# Substitutions in a minibinder against a LAGLIDADG domain protein

The target was a homing endonuclease LAGLIDADG domain-containing protein from Alphaproteobacteria, possibly a single domain of it.

Target sequence: MITDTSRYFGAVFSYIVDRWDGSVAIRKAYEDFAGFYLLNERLPIYIKYSSQRRGPWKFTFHKEHQERQQFLAEVHKECIMIFVCGRDGIVALKHQDFRAVLDENFEAQESVTVRRRHNKMYQIKGRDGVLEKRISRNSLAEALHPMRSRIQVSP

The starting design was a minibinder of 66 residues: QRELSDDDYVFVVITKGPAEPDPSANHTRQVAGYTLTIYPNPRSDSSSDSEETAEEIADMIAAANE

In silico complex, binder last:
């Protein structure tokens, strides 16, 4: 049976492969925790999705999942948070931006809320802060840029 | 801190469009214009672990593109 998870995670994988210069190796980072993958053995990602048609989209994190996310970020110096907001778009946050809205106190269940007004970029709010910058609809491609391309030199 | 327990590094390699044949691969799968190349796990006594992971990812990509 095809699940919502399969459709949303598959959309993320297709997005990544389409924008990668060359091939992408993908494996699960943890056997017993969904949503964690490692790209090319060096870039962890954590995918969460909401099937709501309209914003705001809320993403909830339990302590054990935050611990796993933090571990990957420490080991690999990054872990890209990926929020699939229904059919509206895909939001990606670098680890530093994620920690700006959710601190490292993992004793409580915490959430991140994503909102977008028509024709505007995404607003990101968490329990511990509001992200001052807006996140573009192209944020996943932007987050992957250092891993996938060389700087082109213009004459 | 300890690394993840699984020493498997490459279970599935995905490229858009066709891929070069690789005799070291277990097999390839074509889905939605992508080629998924599934490699054996060099540390496993069984090749099924890497194929299960690759089939999950392939099924997800197929589901997203139907």
């Amino acid at each position: 049976m095809i699940t919502d998870t399969s459709r949303y995670f598959g959309a993320v994988f297709s997005y990544i492969v389409d924008r990668w210069d060359g091939s992408v190796a993908i494996r699960k980072a943890y056997e017993d925790f969904a949503g964690f993958y490692l790209l090319n053995e060096r870039l962890p990602i954590y995918i969460k999705y909401s099937s709501q048609r309209r914003g705001p989209w809320k993403f909830t994190f339990h302590k054990e999942h935050q611990e796993r996310q933090q571990f990957l970020a420490e080991v690999h110096k990054e872990c890209i948070m990926i929020f699939v907001c229904g059919r509206d778009g895909i939001v990606a946050l670098k680890h530093q931006d994620f920690r700006a809205v959710l601190d490292e106190n993992f004793e409580a269940q915490e959430s991140v809320t994503v909102r977008r007004r028509h024709n505007k970029m995404y607003q990101i709010k968490g329990r511990d802060g509001v992200l001052e910058k807006r996140i573009s609809r192209n944020s996943l491609a932007e987050a992957l840029h250092p891993m996938r391309s060389r700087i082109q030199v213009s004459p | 801190q300890r690394e993840l327990s699984d020493d498997d590094y490459v279970f599935v390699v995905i490229t858009k469009g066709p891929a070069e044949p690789d005799p070291s691969a277990n097999h390839t799968r074509q889905v939605a214009g992508y080629t998924l190349t599934i490699y054996p796990n060099p540390r496993s006594d069984s090749s099924s672990d890497s194929e299960e992971t690759a089939e999950e990812i392939a099924d997800m990509i197929a589901a997203a593109n139907e």

The site on the target comprised an exposed strand (V24 to K28), the loop after it, and helical surfaces around F13 and F71. The binder paired its first strand with the target's strand and laid its helix across target F9 and F13. All structures and binding effects here were inferred by computation, and none was observed experimentally. Each mutant was compared with the baseline, the best design up to that point.

## 1. E66Q

E66Q gave a binder predicted to be tighter than the starting design. This last residue only grazed target I2, as either glutamate or glutamine, and binder A64 lost its packing on target R7. The substitution removed a negative charge, but the contacts did not explain the gain. E66Q became the baseline.

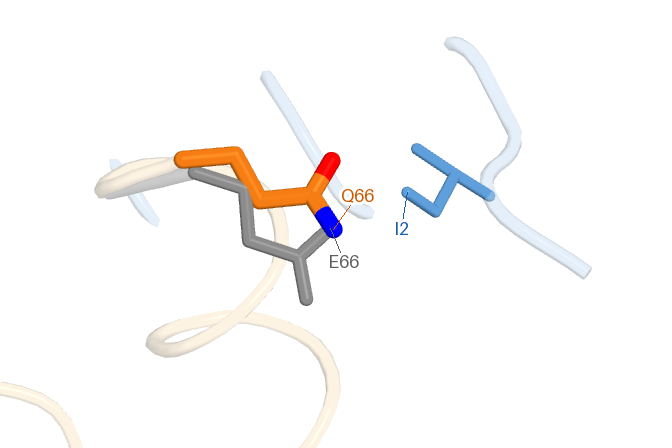
E66Q beside target I2, with the old side chain gray, the new one orange and target residues blue. Dashes in these pictures mark polar contacts in a single prediction; only those that persist from model to model count as bonds in the text.

## 2. F11V

Relative to the baseline, F11V made the modelled interaction neither stronger nor weaker. Both side chains packed on target R27 from the binder's first strand, so the ring appeared dispensable in this background. The baseline kept F11.

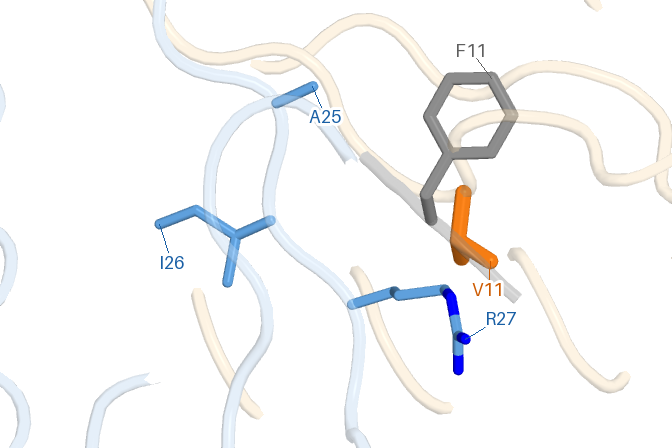
F11V with target A25, I26 and R27.

## 3. A64L

The A64L mutant's predicted engagement with the target fell sharply. Alanine in the binder's helix had rested against target G10 and A11, whereas the leucine mutant could not be placed reliably. Such small residues let helices approach closely, probably leaving no room for leucine. A64 stayed.

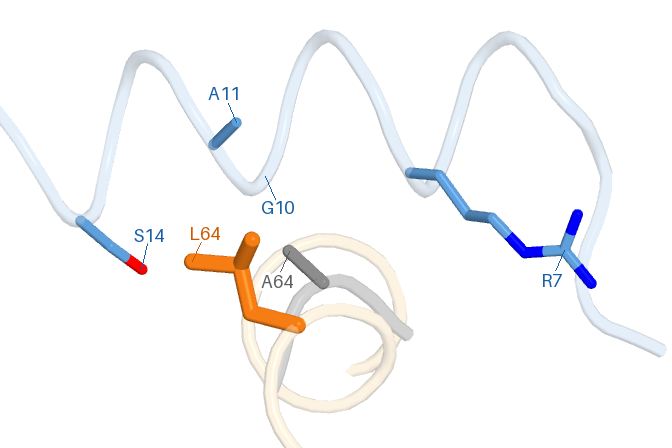
A64L with target R7, G10, A11 and S14.

## 4. E3N

In predicted binding, E3N left the binder on par with the baseline. Glutamate in the N-terminal loop had packed on target F71; asparagine made no lasting contact, and binder L4 left target A29. Those contacts apparently contributed little, and E3N was not kept.

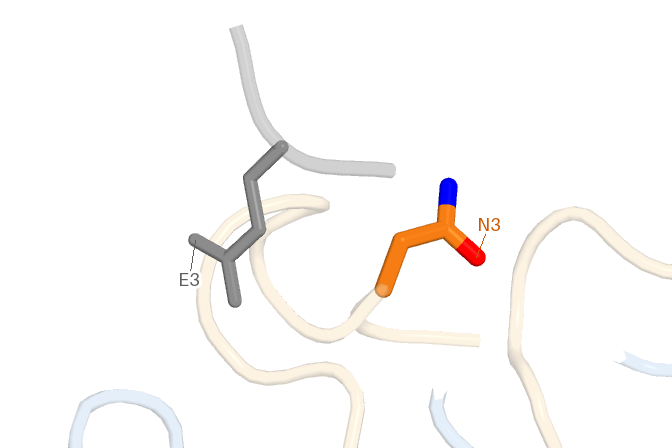
E3N, with the old binder laid onto the new pose and no target residue near enough to draw.

## 5. A58E

A58E greatly lowered the computed affinity. This helix alanine had no persistent target contact, yet the mutant had no dependable binding pose. A larger, charged side chain may have disturbed the binder's own packing, though the contacts could not establish that. A58 stayed.

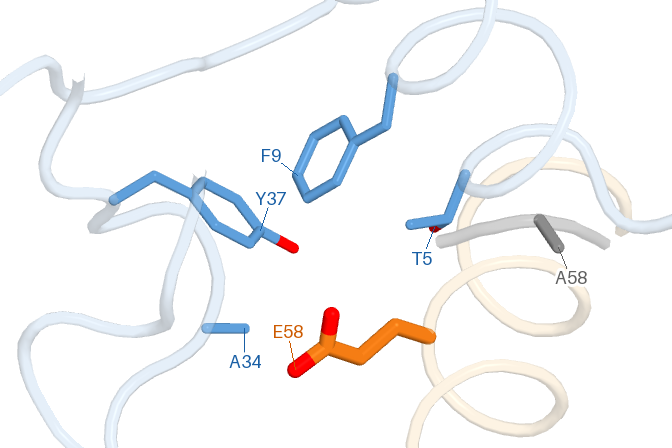
A58E laid onto the earlier design's pose, with target T5, F9, A34 and Y37.

## 6. L4Y

With L4Y, the binder was predicted to hold the target more tightly than the baseline did. Leucine had packed only on target A29. Tyrosine also reached target Y30, F71 and L72 and hydrogen-bonded to H76. A ring with a polar tip plausibly suited this greasy patch bordered by histidine. The baseline became E66Q/L4Y.

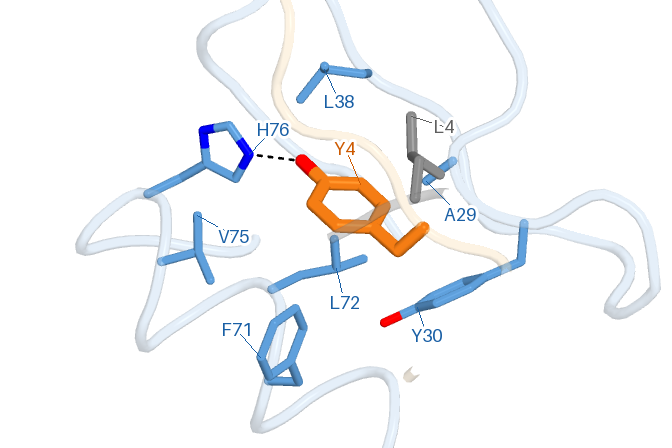
L4Y with target A29, Y30, L38, F71, L72, V75 and H76.

## 7. Y4T

Y4T made the predicted interaction weaker than the baseline's. Threonine kept none of tyrosine's contacts, probably being too short to span the patch. Binder E3 also lost a salt bridge to target R68, and a new one from binder E56 to target K28 did not compensate. Y4 stayed.

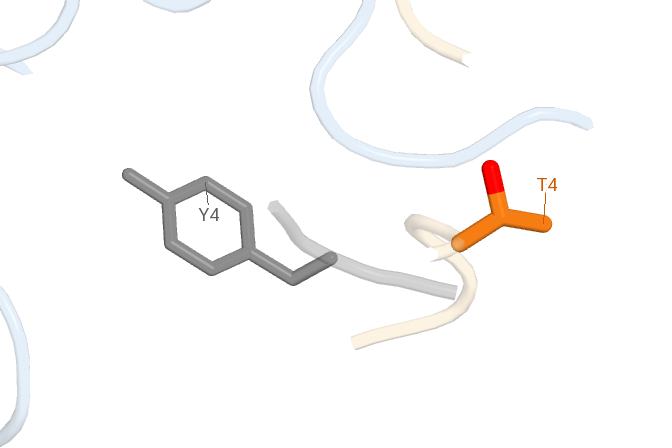
Y4T, with the old binder laid onto the new pose and no target residue within drawing range.

## 8. V12A

The V12A mutant's modelled engagement remained steady. Alanine gave up valine's packing on target I26 but preserved the backbone hydrogen bond to it, suggesting that this strand position worked mainly through its main chain. Binder T15 gained packing on target S23, while binder K16 lost packing on target D18. The baseline kept V12.

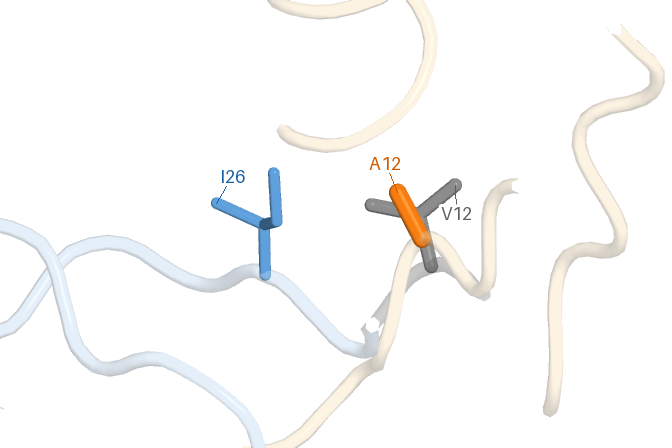
V12A with target I26.

## 9. S24T

S24T left the binder's expected binding level with the baseline's. Neither serine nor threonine in this loop touched the target consistently, so the added methyl group had little to act on. It was not carried forward.

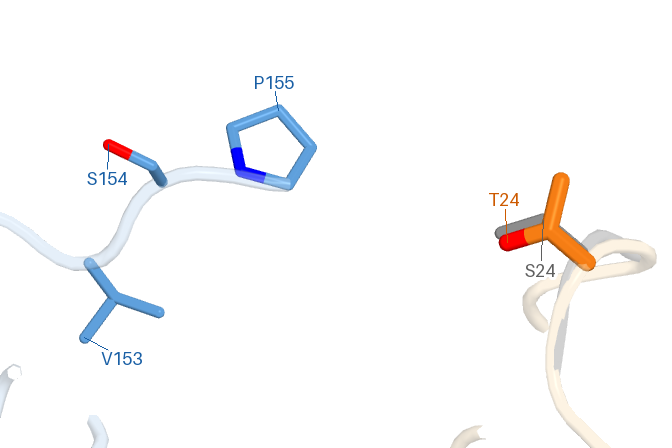
S24T with target V153, S154 and P155.

## 10. F11V

F11V, now made on E66Q/L4Y, greatly raised the predicted affinity. Valine still packed on target R27 and added a backbone hydrogen bond to target I26. Binder N41 gained a hydrogen bond to target E31, and binder R43 packed on the same residue.

Valine's branched side chain favors strand geometry and may have improved the pairing. The same substitution had been neutral before L4Y, so its benefit seemed to depend on that tyrosine. The baseline became E66Q/L4Y/F11V.

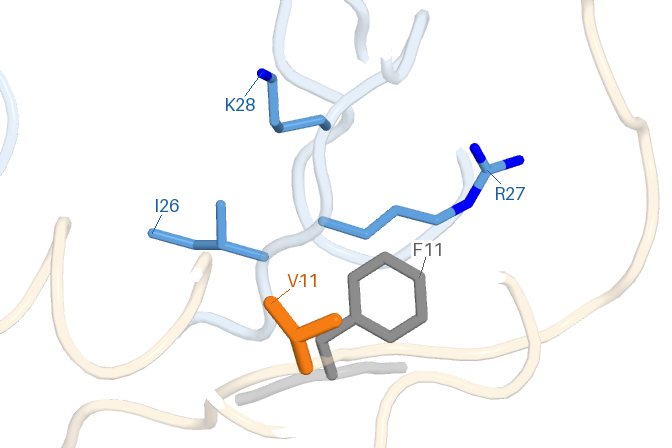
F11V with target I26, R27 and K28.

## 11. Y9E

Y9E produced a far looser binder than the baseline in the prediction. The loop tyrosine had packed on target R27 and hydrogen-bonded to target E31. Glutamate only brushed R27, and the backbone bond from binder V11 to target I26 disappeared. Losing the ring and bringing an acid near E31 probably both hurt. Y9 stayed.

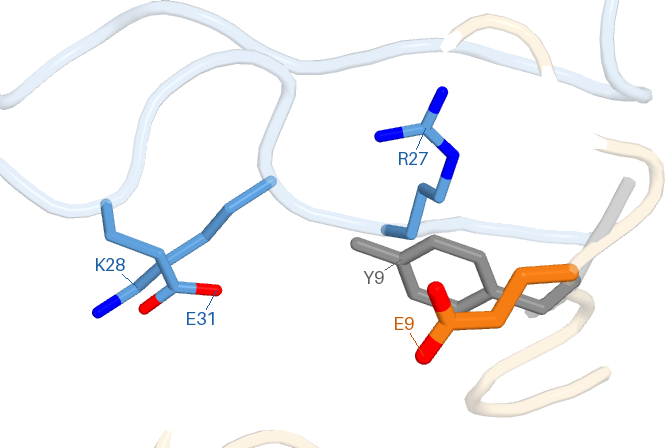
Y9E with target R27, K28 and E31.

## 12. I57M

Compared with the baseline, I57M made the computed interaction much weaker. From the binder's helix, isoleucine had packed on target F13, I26 and Y37; methionine missed Y37. Binder V10 also lost its packing on target A25 and E41. The compact, branched shape presumably fitted this hydrophobic surface better than a flexible chain. I57 stayed.

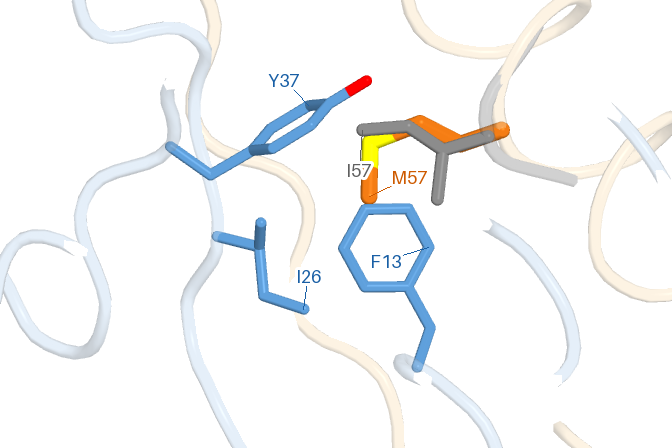
I57M with target F13, I26 and Y37.

## 13. T53F

The T53F mutant's predicted engagement faded. Threonine in the helix had packed only on target K28, while phenylalanine added I26, R27 and Y37. However, binder V10 again came off target A25 and E41. The ring may have bought its contacts by shifting the neighboring strand. T53 stayed.

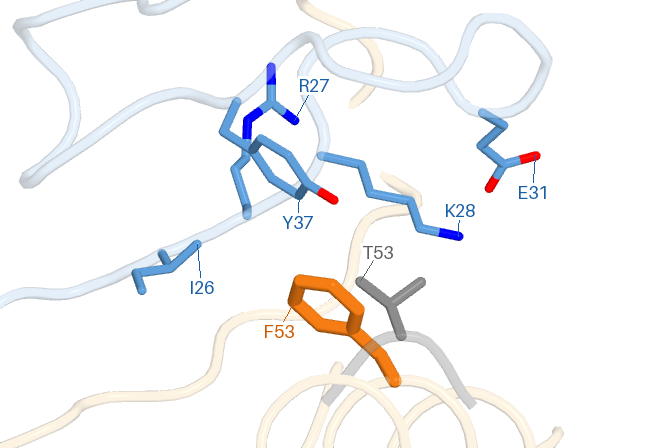
T53F with target I26, R27, K28, E31 and Y37.

## 14. D6K

For modelled binding, D6K made the binder far inferior to the baseline. Aspartate in the loop had grazed target R27, and lysine grazed both R27 and V75. Binder Y9 lost its packing on R27, and binder V11 its backbone bond to target I26. A positive charge near the arginine may have unsettled the loop. D6 stayed.

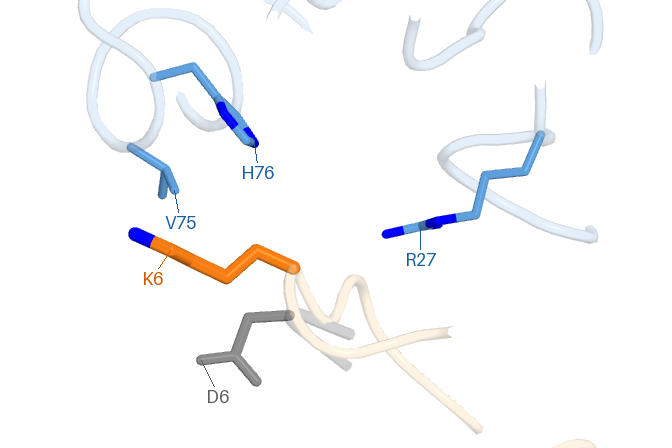
D6K with target R27, V75 and H76.

## 15. Y4F

Y4F sharply lowered the expected affinity. Removing the hydroxyl cost both the hydrogen bond to target H76 and all of the ring's steady packing. Backbone bonds from binder S5 to target R27 and from binder V11 to target I26 went too. Since leucine and threonine had also trailed tyrosine, the position seemed to need both reach and a hydrogen-bonding tip. Y4 stayed.

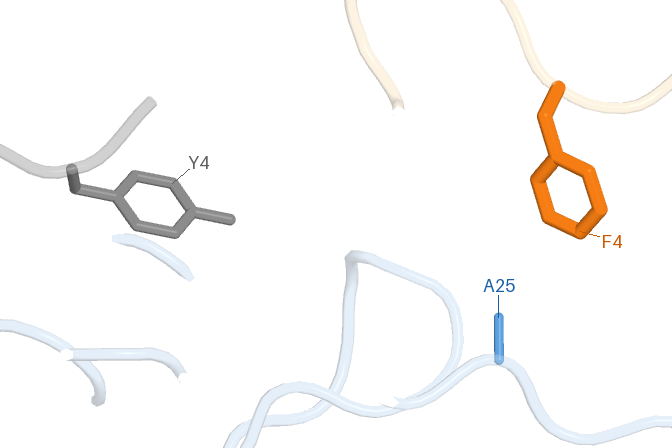
Y4F, with the old binder laid onto the new pose, and target A25.

## 16. E3I

The E3I mutant was predicted to bind far more loosely than the baseline. Glutamate had no stable target contact in this baseline, whereas isoleucine packed on target L72. Meanwhile, hydrogen bonds from binder V11, T15 and N41 to target I26, S23 and E31, respectively, were lost. The new hydrophobic contact may have drawn the binder out of position. E3 stayed.

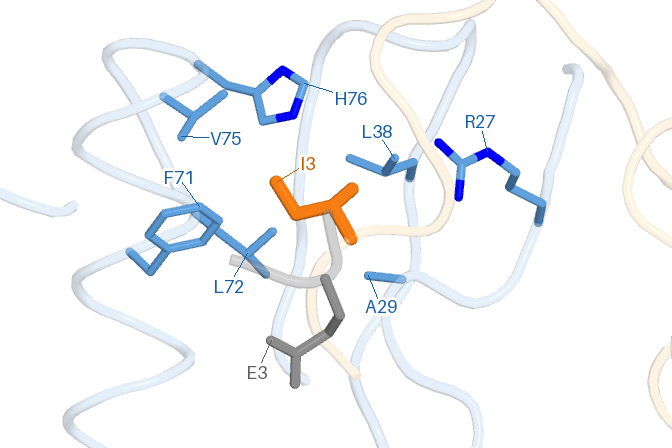
E3I, with the old binder laid onto the new pose, and target R27, A29, L38, F71, L72, V75 and H76.

## 17. Y9F

Against the baseline, Y9F weakened the predicted interaction. Phenylalanine still packed on target R27 but could not hydrogen-bond to target E31, and binder N41 and R43 lost E31 as well. The setback was smaller than with Y9E, suggesting that ring and hydroxyl each contributed. Y9 stayed.

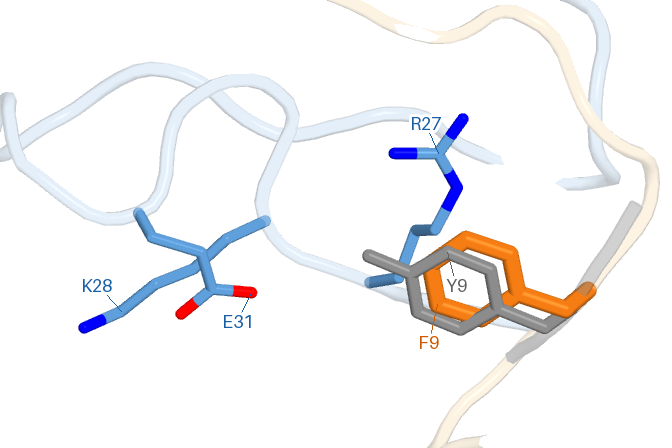
Y9F with target R27, K28 and E31.

## 18. V11Y

The V11Y mutant's computed engagement dropped steeply. Tyrosine packed on target R27 but lacked the backbone bond to target I26, as phenylalanine had. Binder T15 and N41 also lost their hydrogen bonds to target S23 and E31. With Y4 present, an aromatic side chain here appeared to hinder strand pairing. V11 stayed.

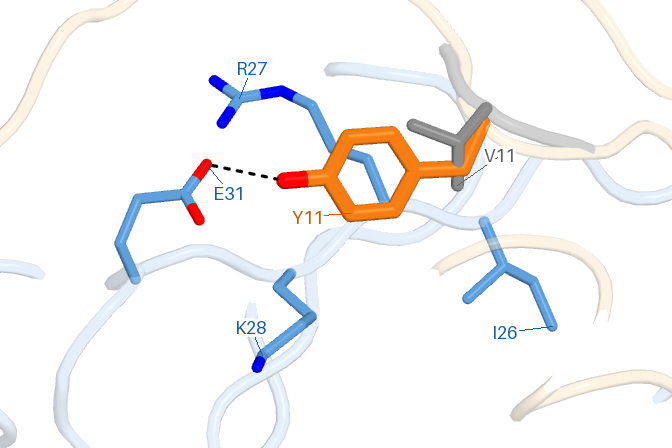
V11Y with target I26, R27, K28 and E31.

## 19. E3Y

In predicted binding, E3Y left the binder far below the baseline. Where glutamate had made no lasting contact, tyrosine skimmed target R27, and binder V11 and T15 lost their hydrogen bonds to target I26 and S23. Together with E3I and the earlier, neutral E3N, this suggested a preference for polar residues over large hydrophobic ones. E3 stayed.

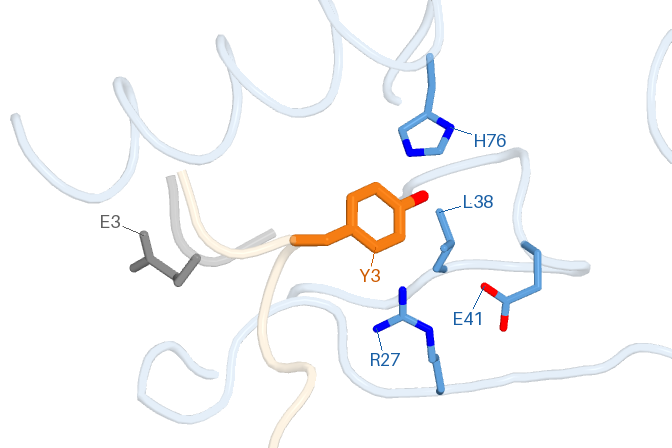
E3Y, with the old binder laid onto the new pose, and target R27, L38, E41 and H76.

## The final design

The best design was E66Q/L4Y/F11V. It was predicted to bind far better than the starting design, with a confidently modelled interface.

Final sequence: QREYSDDDYVVVVITKGPAEPDPSANHTRQVAGYTLTIYPNPRSDSSSDSEETAEEIADMIAAANQ

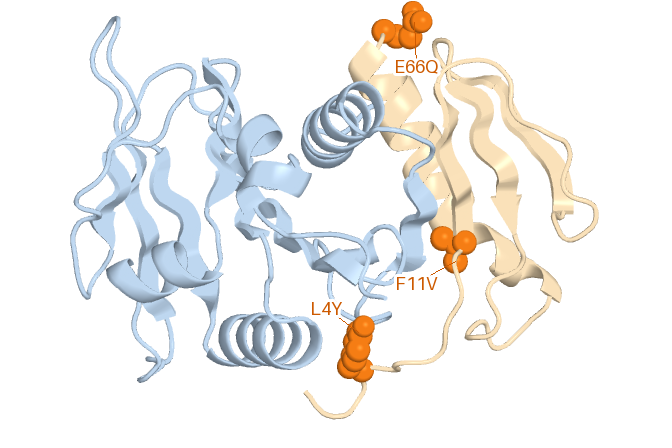
The final complex, with the target pale blue, the binder pale orange and side chains changed from the start as orange spheres.

## What the predictions favored

The predictions favored a binder strand paired with target V24 and I26 through the backbones of V11, V12 and I14. Position 11 did best with a compact, branched side chain once Y4 was present, while position 12 tolerated alanine. Tyrosines were favored in the preceding loop: binder Y4 covered the patch around target F71 and bonded to H76, and binder Y9 lay on target R27 and bonded to E31.

In the helix, the predictions favored branched, hydrophobic I57 against target F13, I26 and Y37, and small A64 against target G10 and A11. Binder Y34, M60, I61 and N65 also contacted the target but were never varied.

They disfavored removing either tyrosine hydroxyl, adding bulk at binder positions 11, 53 or 64, placing large hydrophobic residues at 3, and introducing lysine at 6, glutamate at 9 or 58, or methionine at 57. Extra contacts were no guarantee of improvement: the salt bridge from binder E56 to target K28 arose repeatedly in mutants predicted to bind worse. Above all, the predictions favored side chains that preserved the strand pairing and the tyrosine anchors together.